The target is a DUF5591 domain-containing protein, or possibly a single domain of it. Its binding site spans helices and loops, where hydrophobic side chains lie among positively charged arginines and lysines.

Target sequence: MQCPPLYGERIIKREGEDPFKHPVVRKWYEILLNEWKSIKPYAVLLPCTSIKPYHLSRTHKLAYAIMRGFEEKVQFYSVSEPMLLVPREYEDCYPFNSYDYPPSMMTKEERVEFVELLAKVLINVRNMHTHIIGILPKHHYSVVKEASEIAGVNINLYPYGRLPFKTISEVLNNLKEMMKARHT

The binder is a 69-residue miniprotein with two helices and an acidic tail.

Starting sequence: QSASSRERARRKRELDEAIEALLDQMPEDDAGQAEAIAKMLELEELILKLQEDDYNDDDDDDDYDEEYQ

The two are predicted to dock like this:
Amino acid sequence: MQCPPLYGERIIKREGEDPFKHPVVRKWYEILLNEWKSIKPYAVLLPCTSIKPYHLSRTHKLAYAIMRGFEEKVQFYSVSEPMLLVPREYEDCYPFNSYDYPPSMMTKEERVEFVELLAKVLINVRNMHTHIIGILPKHHYSVVKEASEIAGVNINLYPYGRLPFKTISEVLNNLKEMMKARHT
Amino acid sequence: QSASSRERARRKRELDEAIEALLDQMPEDDAGQAEAIAKMLELEELILKLQEDDYNDDDDDDDYDEEYQ
């Protein structure tokens, strides 16, 4: 897998700059909206995590363990402020492994912009994937739900609170069974 | 941090470490995986019980621990 042509050495931080206006982040938006493609029929949205790269986090490790053997059919994305969606394939790439943006610090103005940009991305996701689910904590659930309503995109959203492993395992095991029934 | 709060924090660390071990040693076969997941769900429930002890007051609304979840 080859990283997108995004270059820099500095960690992108909320502190002292506006990460939504960072040149690398703006270039990523162009790549995501105009160049990113996936041929996988299913999409699964997970939250970003404070652990970078995201696939080292507990929730992501569990999700990938359950979907082992289905990697050719399932496109994973992480919902990220400010990155919108980060495909699993890019989690080890700059800047997705090199930023720090606590979601609690998002302003109302940043939320409006994020939701509007995410809505455009979700239109593309719907065009690439025949079935889209999200398994998200309340904040990311709220943002994705709003963006999907703006975009007119139907996404099966599964919010979780304090039982992430139960929710992830129930939803993904059901997805796996649906995939087996369709592709036997 | 009270003695009770320190004990809950220690217990949570133990449960977190057990979860990490299960994830790092996740079996490749379906039956082993299902068993490991069942154990993880039990550990998750125990963490929830510890968090219920923290529900007693106003800490829940302002707890910005590292939960990107």
């Amino acid at each position: 897998m080859q990283c997108p042509p995004l270059y820099g050495e500095r960690i992108i931080k909320r502190e002292g700059e506006d990460p939504f206006k960072h040149p690398v982040v703006r270039k990523w938006y162009e790549i995501l909206l105009n160049e990113w493609k996936s041929i996988k029929p299913y999409a699964v949205l997970l939250p970003c995590t404070s652990i970078k790269p995201y696939h080292l986090s507990r929730t992501h490790k569990l999700a990938y363990a359950i979907m082992r053997g289905f990697e050719e059919k399932v496109q994973f994305y992480s919902v990220s402020e400010p990155m919108l969606l980060v495909p699993r394939e890019y989690e080890d790439c700059y800047p997705f492994n090199s930023y720090d943006y606590p979601p609690s610090m998002m302003t109302k103005e940043e939320r409006v912009e994020f939701v509007e940009l995410l809505a455009k991305v979700l239109i593309n996701v719907r065009n690439m994937h025949t079935h889209i689910i999200g398994i998200l904590p309340k904040h990311h659930y709220s943002v994705v739900k709003e963006a999907s309503e703006i975009a007119g995109v139907n996404i099966n959203l599964y919010p979780y609170g304090r039982l992430p492993f139960k929710t992830i395992s129930e939803v993904l095991n059901n997805l796996k069974e649906m995939m087996k029934a369709r592709h036997t | 941090q009270s003695a009770s709060s320190r004990e809950r924090a220690r217990r949570k660390r133990e449960l977190d470490e057990a979860i990490e071990a299960l994830l790092d040693q996740m079996p490749e076969d379906d039956a082993g995986q299902a068993e490991a997941i069942a154990k993880m769900l039990e550990l998750e429930e125990l963490i929830l019980k510890l968090q219920e002890d923290d529900y007693n007051d106003d800490d829940d609304d302002d707890d910005y621990d590292e939960e990107y979840q």

The binder's first helix sets acidic residues against target R58 and K61, while its second runs along target L62, I66 and the stretch from R162 to K166. All structures and effects on binding described here are computed, not measured. Each variant is built on the current lead, meaning the best design so far, and compared with it.

The first variant changes M to K at position 40, where the second helix rests against target L62 and F165. Following this substitution, the target is predicted to be bound far worse than by the current lead. No reliable binding arrangement emerges, probably because a charged lysine is costly to bury between hydrophobic side chains.

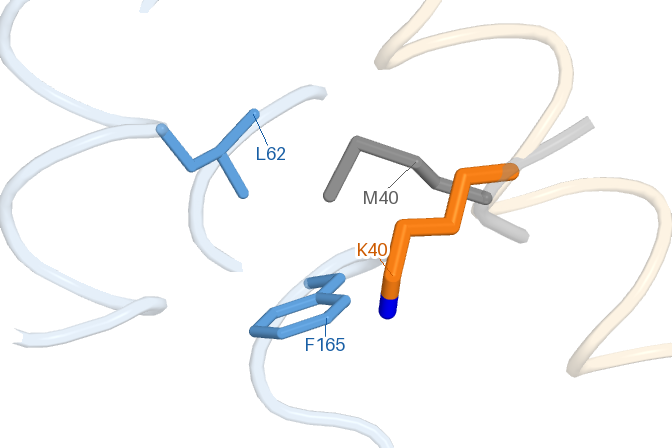
M to K at position 40, with the old side chain in gray, the new one in orange and target L62 and F165 in blue. These views use one predicted model apiece and draw its polar contacts as dashes; the text counts only contacts that most of the models share.

The next variant combines D to I at position 16, E to S at 45, L to Y at 48 and Q to N at 69. Binder D16 forms a salt bridge with target R58, and binder L48 lies against target R162 and L163; the other two make little contact. In comparison to the current lead, predicted affinity is about the same. The isoleucine packs against target R58 and the tyrosine keeps the leucine's partners. These positions seem tolerant, although opposing effects could cancel, and the substitutions are not kept.

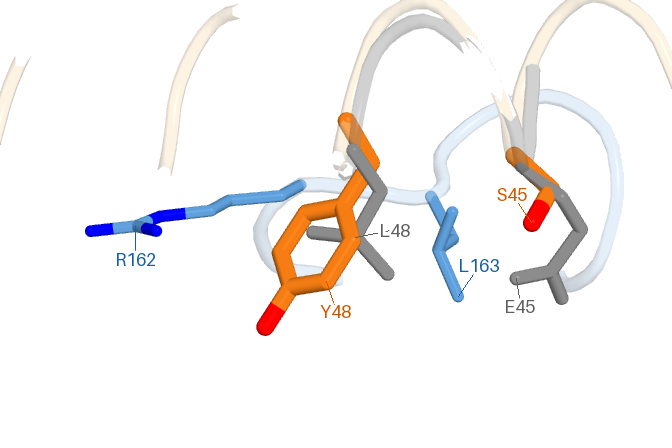
L to Y at position 48 and E to S at 45, with target R162 and L163.

Another change is made to the binder: I to Y at position 19, a first-helix residue that touches target F165. The predicted outcome for binding is a steep decline. The tyrosine reaches target R58 as well as F165, but binder M40 loses its contact with F165, suggesting that the larger ring disturbs the packing nearby.

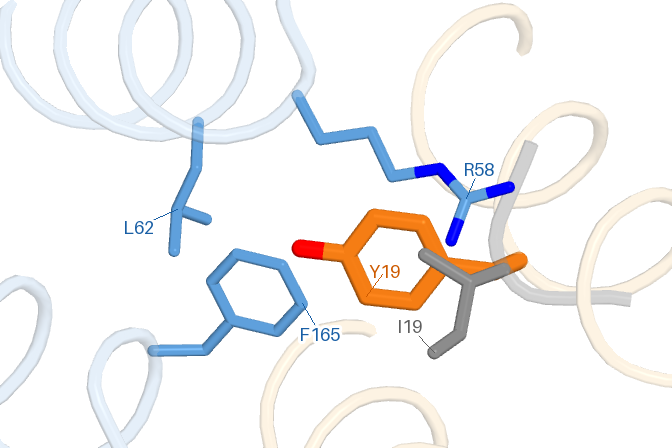
I to Y at position 19, with target R58, L62 and F165.

Q to M at position 51 alters a second-helix residue with no lasting target contact. This form is expected to perform on a par with the current lead, which stays in place. Methionine does not engage the target either, which probably explains the lack of effect.

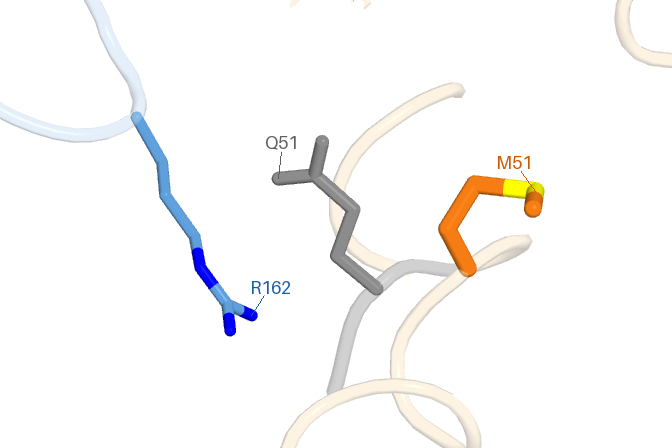
Q to M at position 51, with target R162.

The following variant carries D to E at position 16, E to D at 28, L to Y at 41 and E to N at 52. Binder D16 pairs with target R58 and binder L41 rests on target F165 and K166, while the two glutamates only graze the target. Together, the substitutions compromise predicted affinity. Positions 28, 41 and 52 gain polar bonds to target R68, S169 and R162, respectively. These apparently fail to repay the salt bridge lost at position 16 and the packing lost between position 41 and target F165.

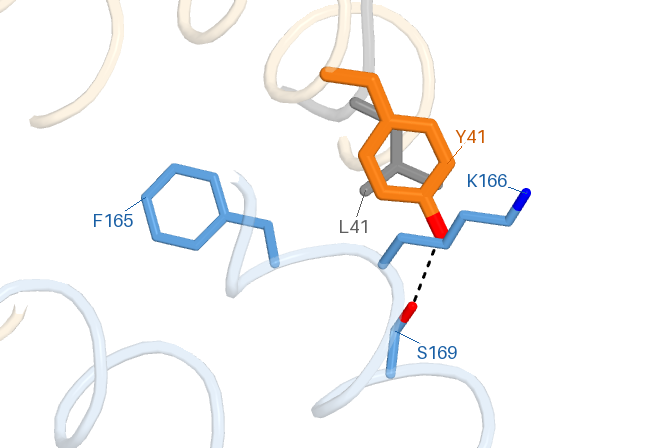
L to Y at position 41, with target F165, K166 and S169.

Next come D to N at position 16, E to Y at 20, E to V at 44 and Y to V at 64. Binder D16 and E20 pair with target R58, and E20 also with target K61. Binder E44 lies along target L163 to F165 and hydrogen bonds to the backbone of target F165 and K166; binder Y64 has no stable partner. With these substitutions, the target is predicted to be bound far more weakly. Position 64 now reaches target R58, but the salt bridges from 16 and 20 and the hydrogen bonds from 44 vanish. Any of these losses could contribute.

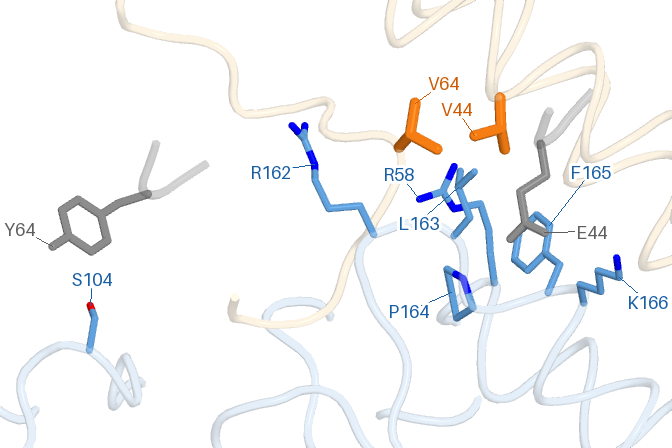
E to V at position 44 and Y to V at 64, with target R58, L163, F165 and K166.

E to D at position 20 shortens the side chain that lies against target R58 and forms salt bridges with both R58 and K61. Compared with the current lead, this binder shows a gain in predicted affinity. Aspartate keeps only the bridge to target R58, while the backbone of binder D16 gains a hydrogen bond to that arginine and the like-charged binder K12 no longer sits near it. The shorter acid may let the arginine settle more favorably. This variant becomes the current lead.

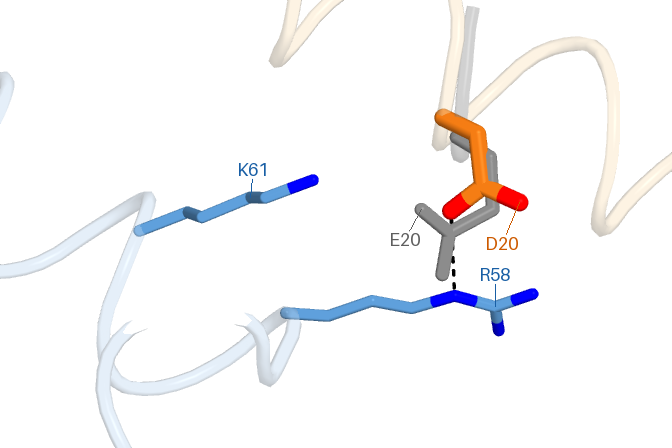
E to D at position 20, with target R58 and K61.

The binder then receives L to F at position 23, E to T at 28, L to Q at 41 and E to S at 45. Binder L23 nestles among target R58, K61 and L62. Position 28 touches target R68, position 41 touches target F165 and K166, and position 45 is peripheral. The computed outcome is a decline in binding. Phenylalanine adds contact with target F165 and glutamine bonds to target S169, but binder M40 leaves target L62. Crowding at 23 or polarity at 41 may be responsible.

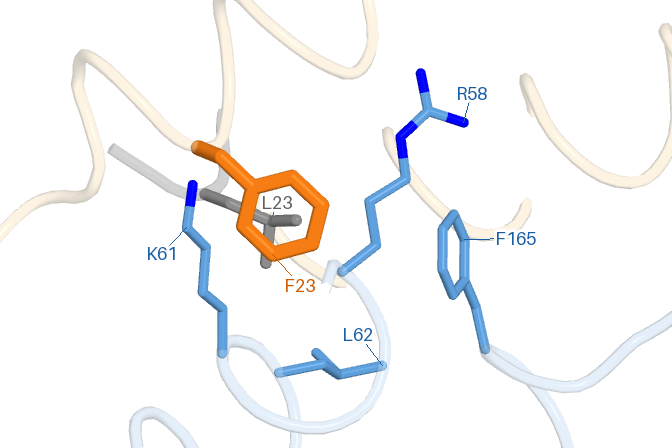
L to F at position 23, with target R58, K61, L62 and F165.

Consider D to E at position 16, I to Q at 19, E to K at 44 and Y to L at 64. The first of the old residues holds target R58, the next two meet target F165, and the tyrosine is unengaged. This form is predicted to perform far worse than the current lead. Leucine finds target P103 and H139, but position 16 loses its salt bridge, 19 most of its packing and 44 its hydrogen bonds. A lysine side chain cannot accept bonds from backbone amides, which is one likely cause.

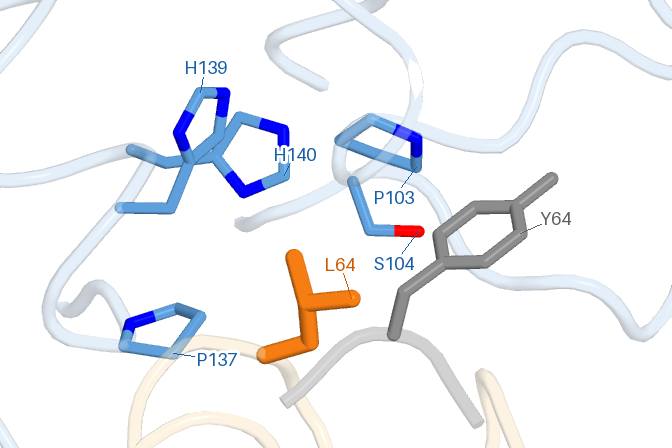
Y to L at position 64, with target P103 and H139 and the old binder overlaid on the new pose.

Another variant has D to W at position 24, L to S at 41, D to I at 62 and E to M at 66. Binder D24 pairs with target K61, binder L41 covers target F165 and K166, and neither tail residue has a regular partner. The substitutions severely compromise modelled affinity. Isoleucine reaches target Y160 and R162, but tryptophan and methionine find no lasting contact and serine scarcely reaches the target. The missing salt bridge and helix packing plausibly outweigh the tail's gain.

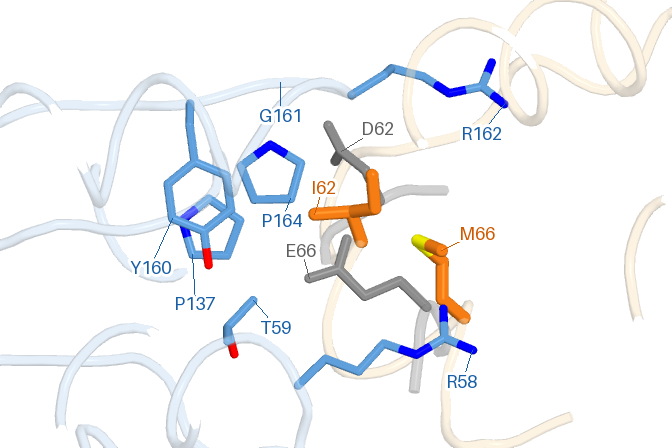
D to I at position 62 and E to M at 66, with target residues including Y160, R162 and P164.

I to Y at position 19 returns, alongside E to P at 45, D to E at 60 and E to Q at 67. Binder I19 sits on target F165, while the others only brush the surface. The target is predicted to be bound far worse than by the current lead. Tyrosine again touches target R58 and F165. Its earlier effect alone could explain the result, though proline may also distort the second helix.

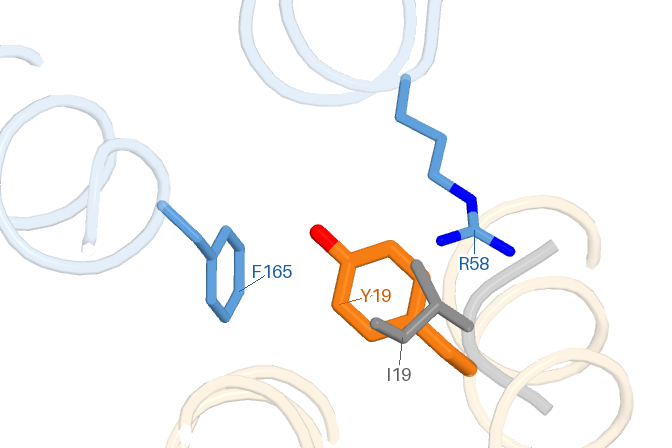
I to Y at position 19, with target R58 and F165.

E to D at position 44 shortens the acid that bonds to the backbone of target F165 and K166. Relative to the current lead, this binder shows a loss of predicted affinity. Aspartate still touches target L163 and F165, but loses those hydrogen bonds and the contact with target P164. Since the charge is unchanged, reach appears to matter here.

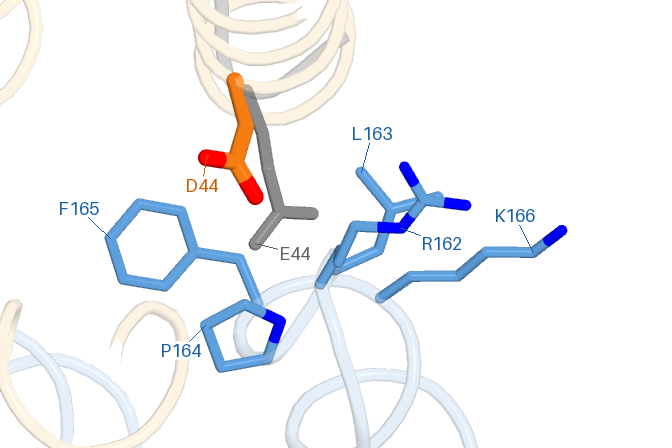
E to D at position 44, with target R162 through K166.

The next substitution is Q to F at position 33, where the glutamine hydrogen bonds to target K176 and the backbone of target A65. The expected outcome for binding is essentially no change, and the current lead stands. The binder shifts, and the ring settles on target A65 and I66. Hydrophobic packing seems roughly to offset the lost contacts.

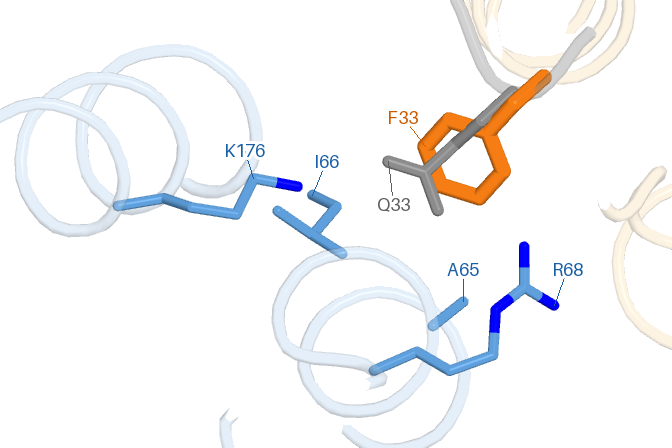
Q to F at position 33, with target A65, I66, R68 and K176.

Now take P to Y at position 27, E to F at 44, L to N at 48 and D to Q at 60. The backbone of binder P27 bonds to target R68, binder E44 holds the target backbone, binder L48 leans on target R162, and binder D60 makes only glancing contact. This form is computed to perform far worse than the current lead. The backbone bond at 27 survives, but phenylalanine keeps only packing with target F165, and asparagine hardly engages. The missing hydrogen bonds at 44 are again a likely contributor.

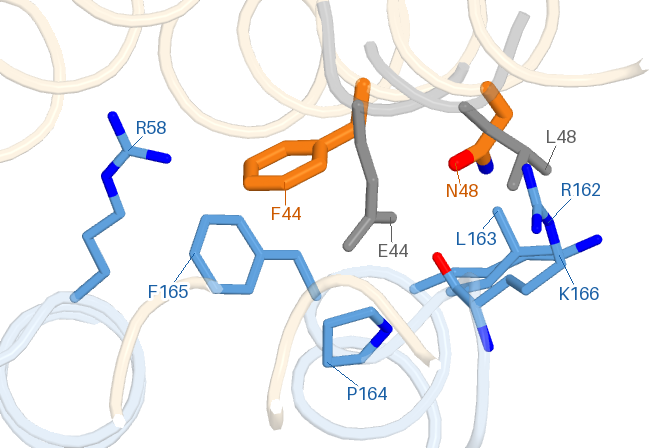
E to F at position 44 and L to N at 48, with target R162 through K166.

A further variant joins E to R at position 28, Q to F at 33, M to I at 40 and E to L at 66. Beforehand, position 28 touches target R68, 33 bonds to target A65 and K176, 40 meets target L62 and F165, and 66 has no settled partner. The substitutions boost predicted affinity, and all four pass into the current lead. Binder F33 covers target A65, I66 and R68, binder I40 stays on target F165, and binder L66 reaches target P164 and F165. Binder E67 also gains hydrogen bonds to target S50 and T59. A better anchored tail may outweigh placing binder R28 near the like-charged target R68, but no single substitution can be credited.

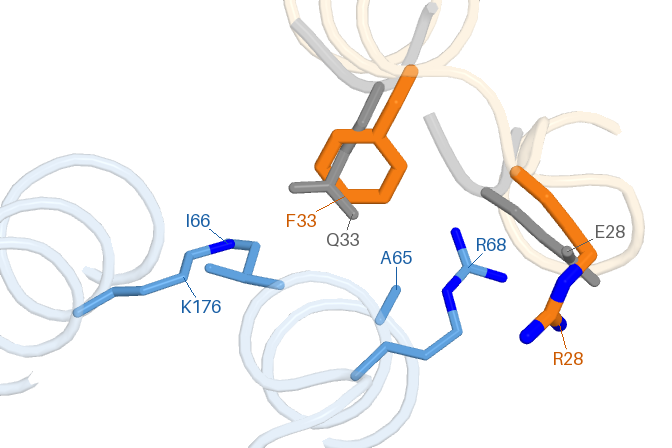
Q to F at position 33 and E to R at 28, with target A65, I66, R68 and K176.

The next set is D to Q at position 20, L to I at 23, E to Q at 44 and Y to F at 68. Binder D20 pairs with target R58, binder L23 packs beside it, and binder E44 holds the target backbone. Binder Y68 lies on target C48 to S50, P102 and P103, and hydrogen bonds to target T49 and K52. After these changes, the target is predicted to be bound less well. Isoleucine keeps the leucine's partners, but position 20 loses its salt bridge, 44 loses its bond to target K166, and 68 retains only packing with target T49 and S50. The removed charges and hydroxyl may each matter.

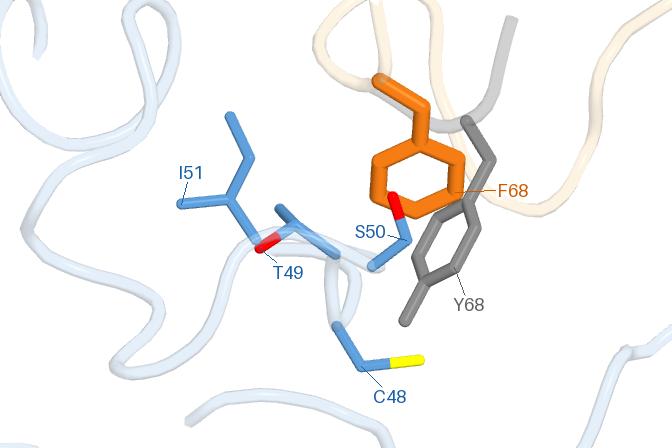
Y to F at position 68, with target C48 through I51 and the old binder overlaid on the new pose.

Another variant brings L to F at position 23, M to Q at 26, F to I at 33 and E to Q at 67. Binder L23 sits among target R58, K61 and L62, and binder F33 covers target A65, I66 and R68, a patch that binder M26 only skims. Binder E67 hydrogen bonds to target S50, R58 and T59. In comparison to the current lead, this binder shows a loss of modelled affinity. It moves on the target, with position 23 now against target K61, Y64 and A65, and the other three substituted residues disengaged. The bulkier ring may displace the helix, though the rearrangement obscures individual effects.

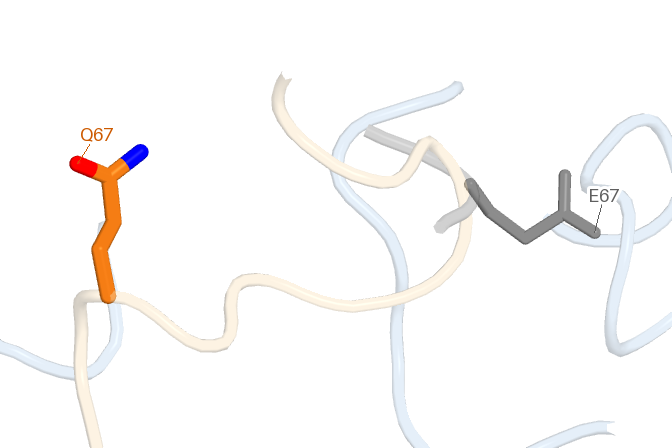
E to Q at position 67, with the old binder overlaid on the new pose and no target residue near enough to show.

The best design overall carries E to D at position 20, E to R at 28, Q to F at 33, M to I at 40 and E to L at 66. It is predicted to bind better than the starting design, and its interface is modelled with confidence.

Final sequence: QSASSRERARRKRELDEAIDALLDQMPRDDAGFAEAIAKILELEELILKLQEDDYNDDDDDDDYDLEYQ

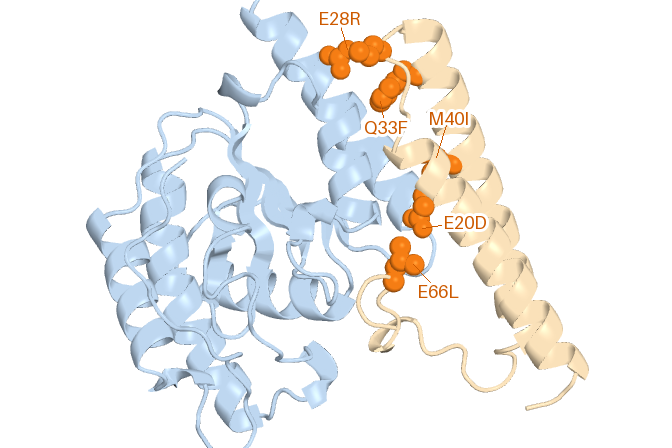
The final complex, with the target in pale blue, the binder in pale orange and the substituted side chains as orange spheres.

The predictions favor a binder that offers acids to the target's basic residues: D16 and D20 for target R58, and D24 for target K61. Length counts as well as charge. Aspartate is preferred at position 20, whereas position 44 favors glutamate, which reaches the backbone of target F165 and K166.

Around target F165 and L62, the favored side chains are aliphatic, as in binder I19, L23, I40 and L41. Position 33 accepts either glutamine or phenylalanine beside target A65. The best design also anchors its tail, with binder L66 on target P164 and F165, and binder E67 and Y68 hydrogen bonding around target S50, although their separate contributions are untested.

The clearest things to avoid, according to the predictions, are lysine at position 40, tyrosine at 19 and a shorter acid at 44. Combined substitutions also caution against other replacements at 44, phenylalanine at 23 and polar residues at 41. New contacts elsewhere seldom appear to make up for disturbing these positions.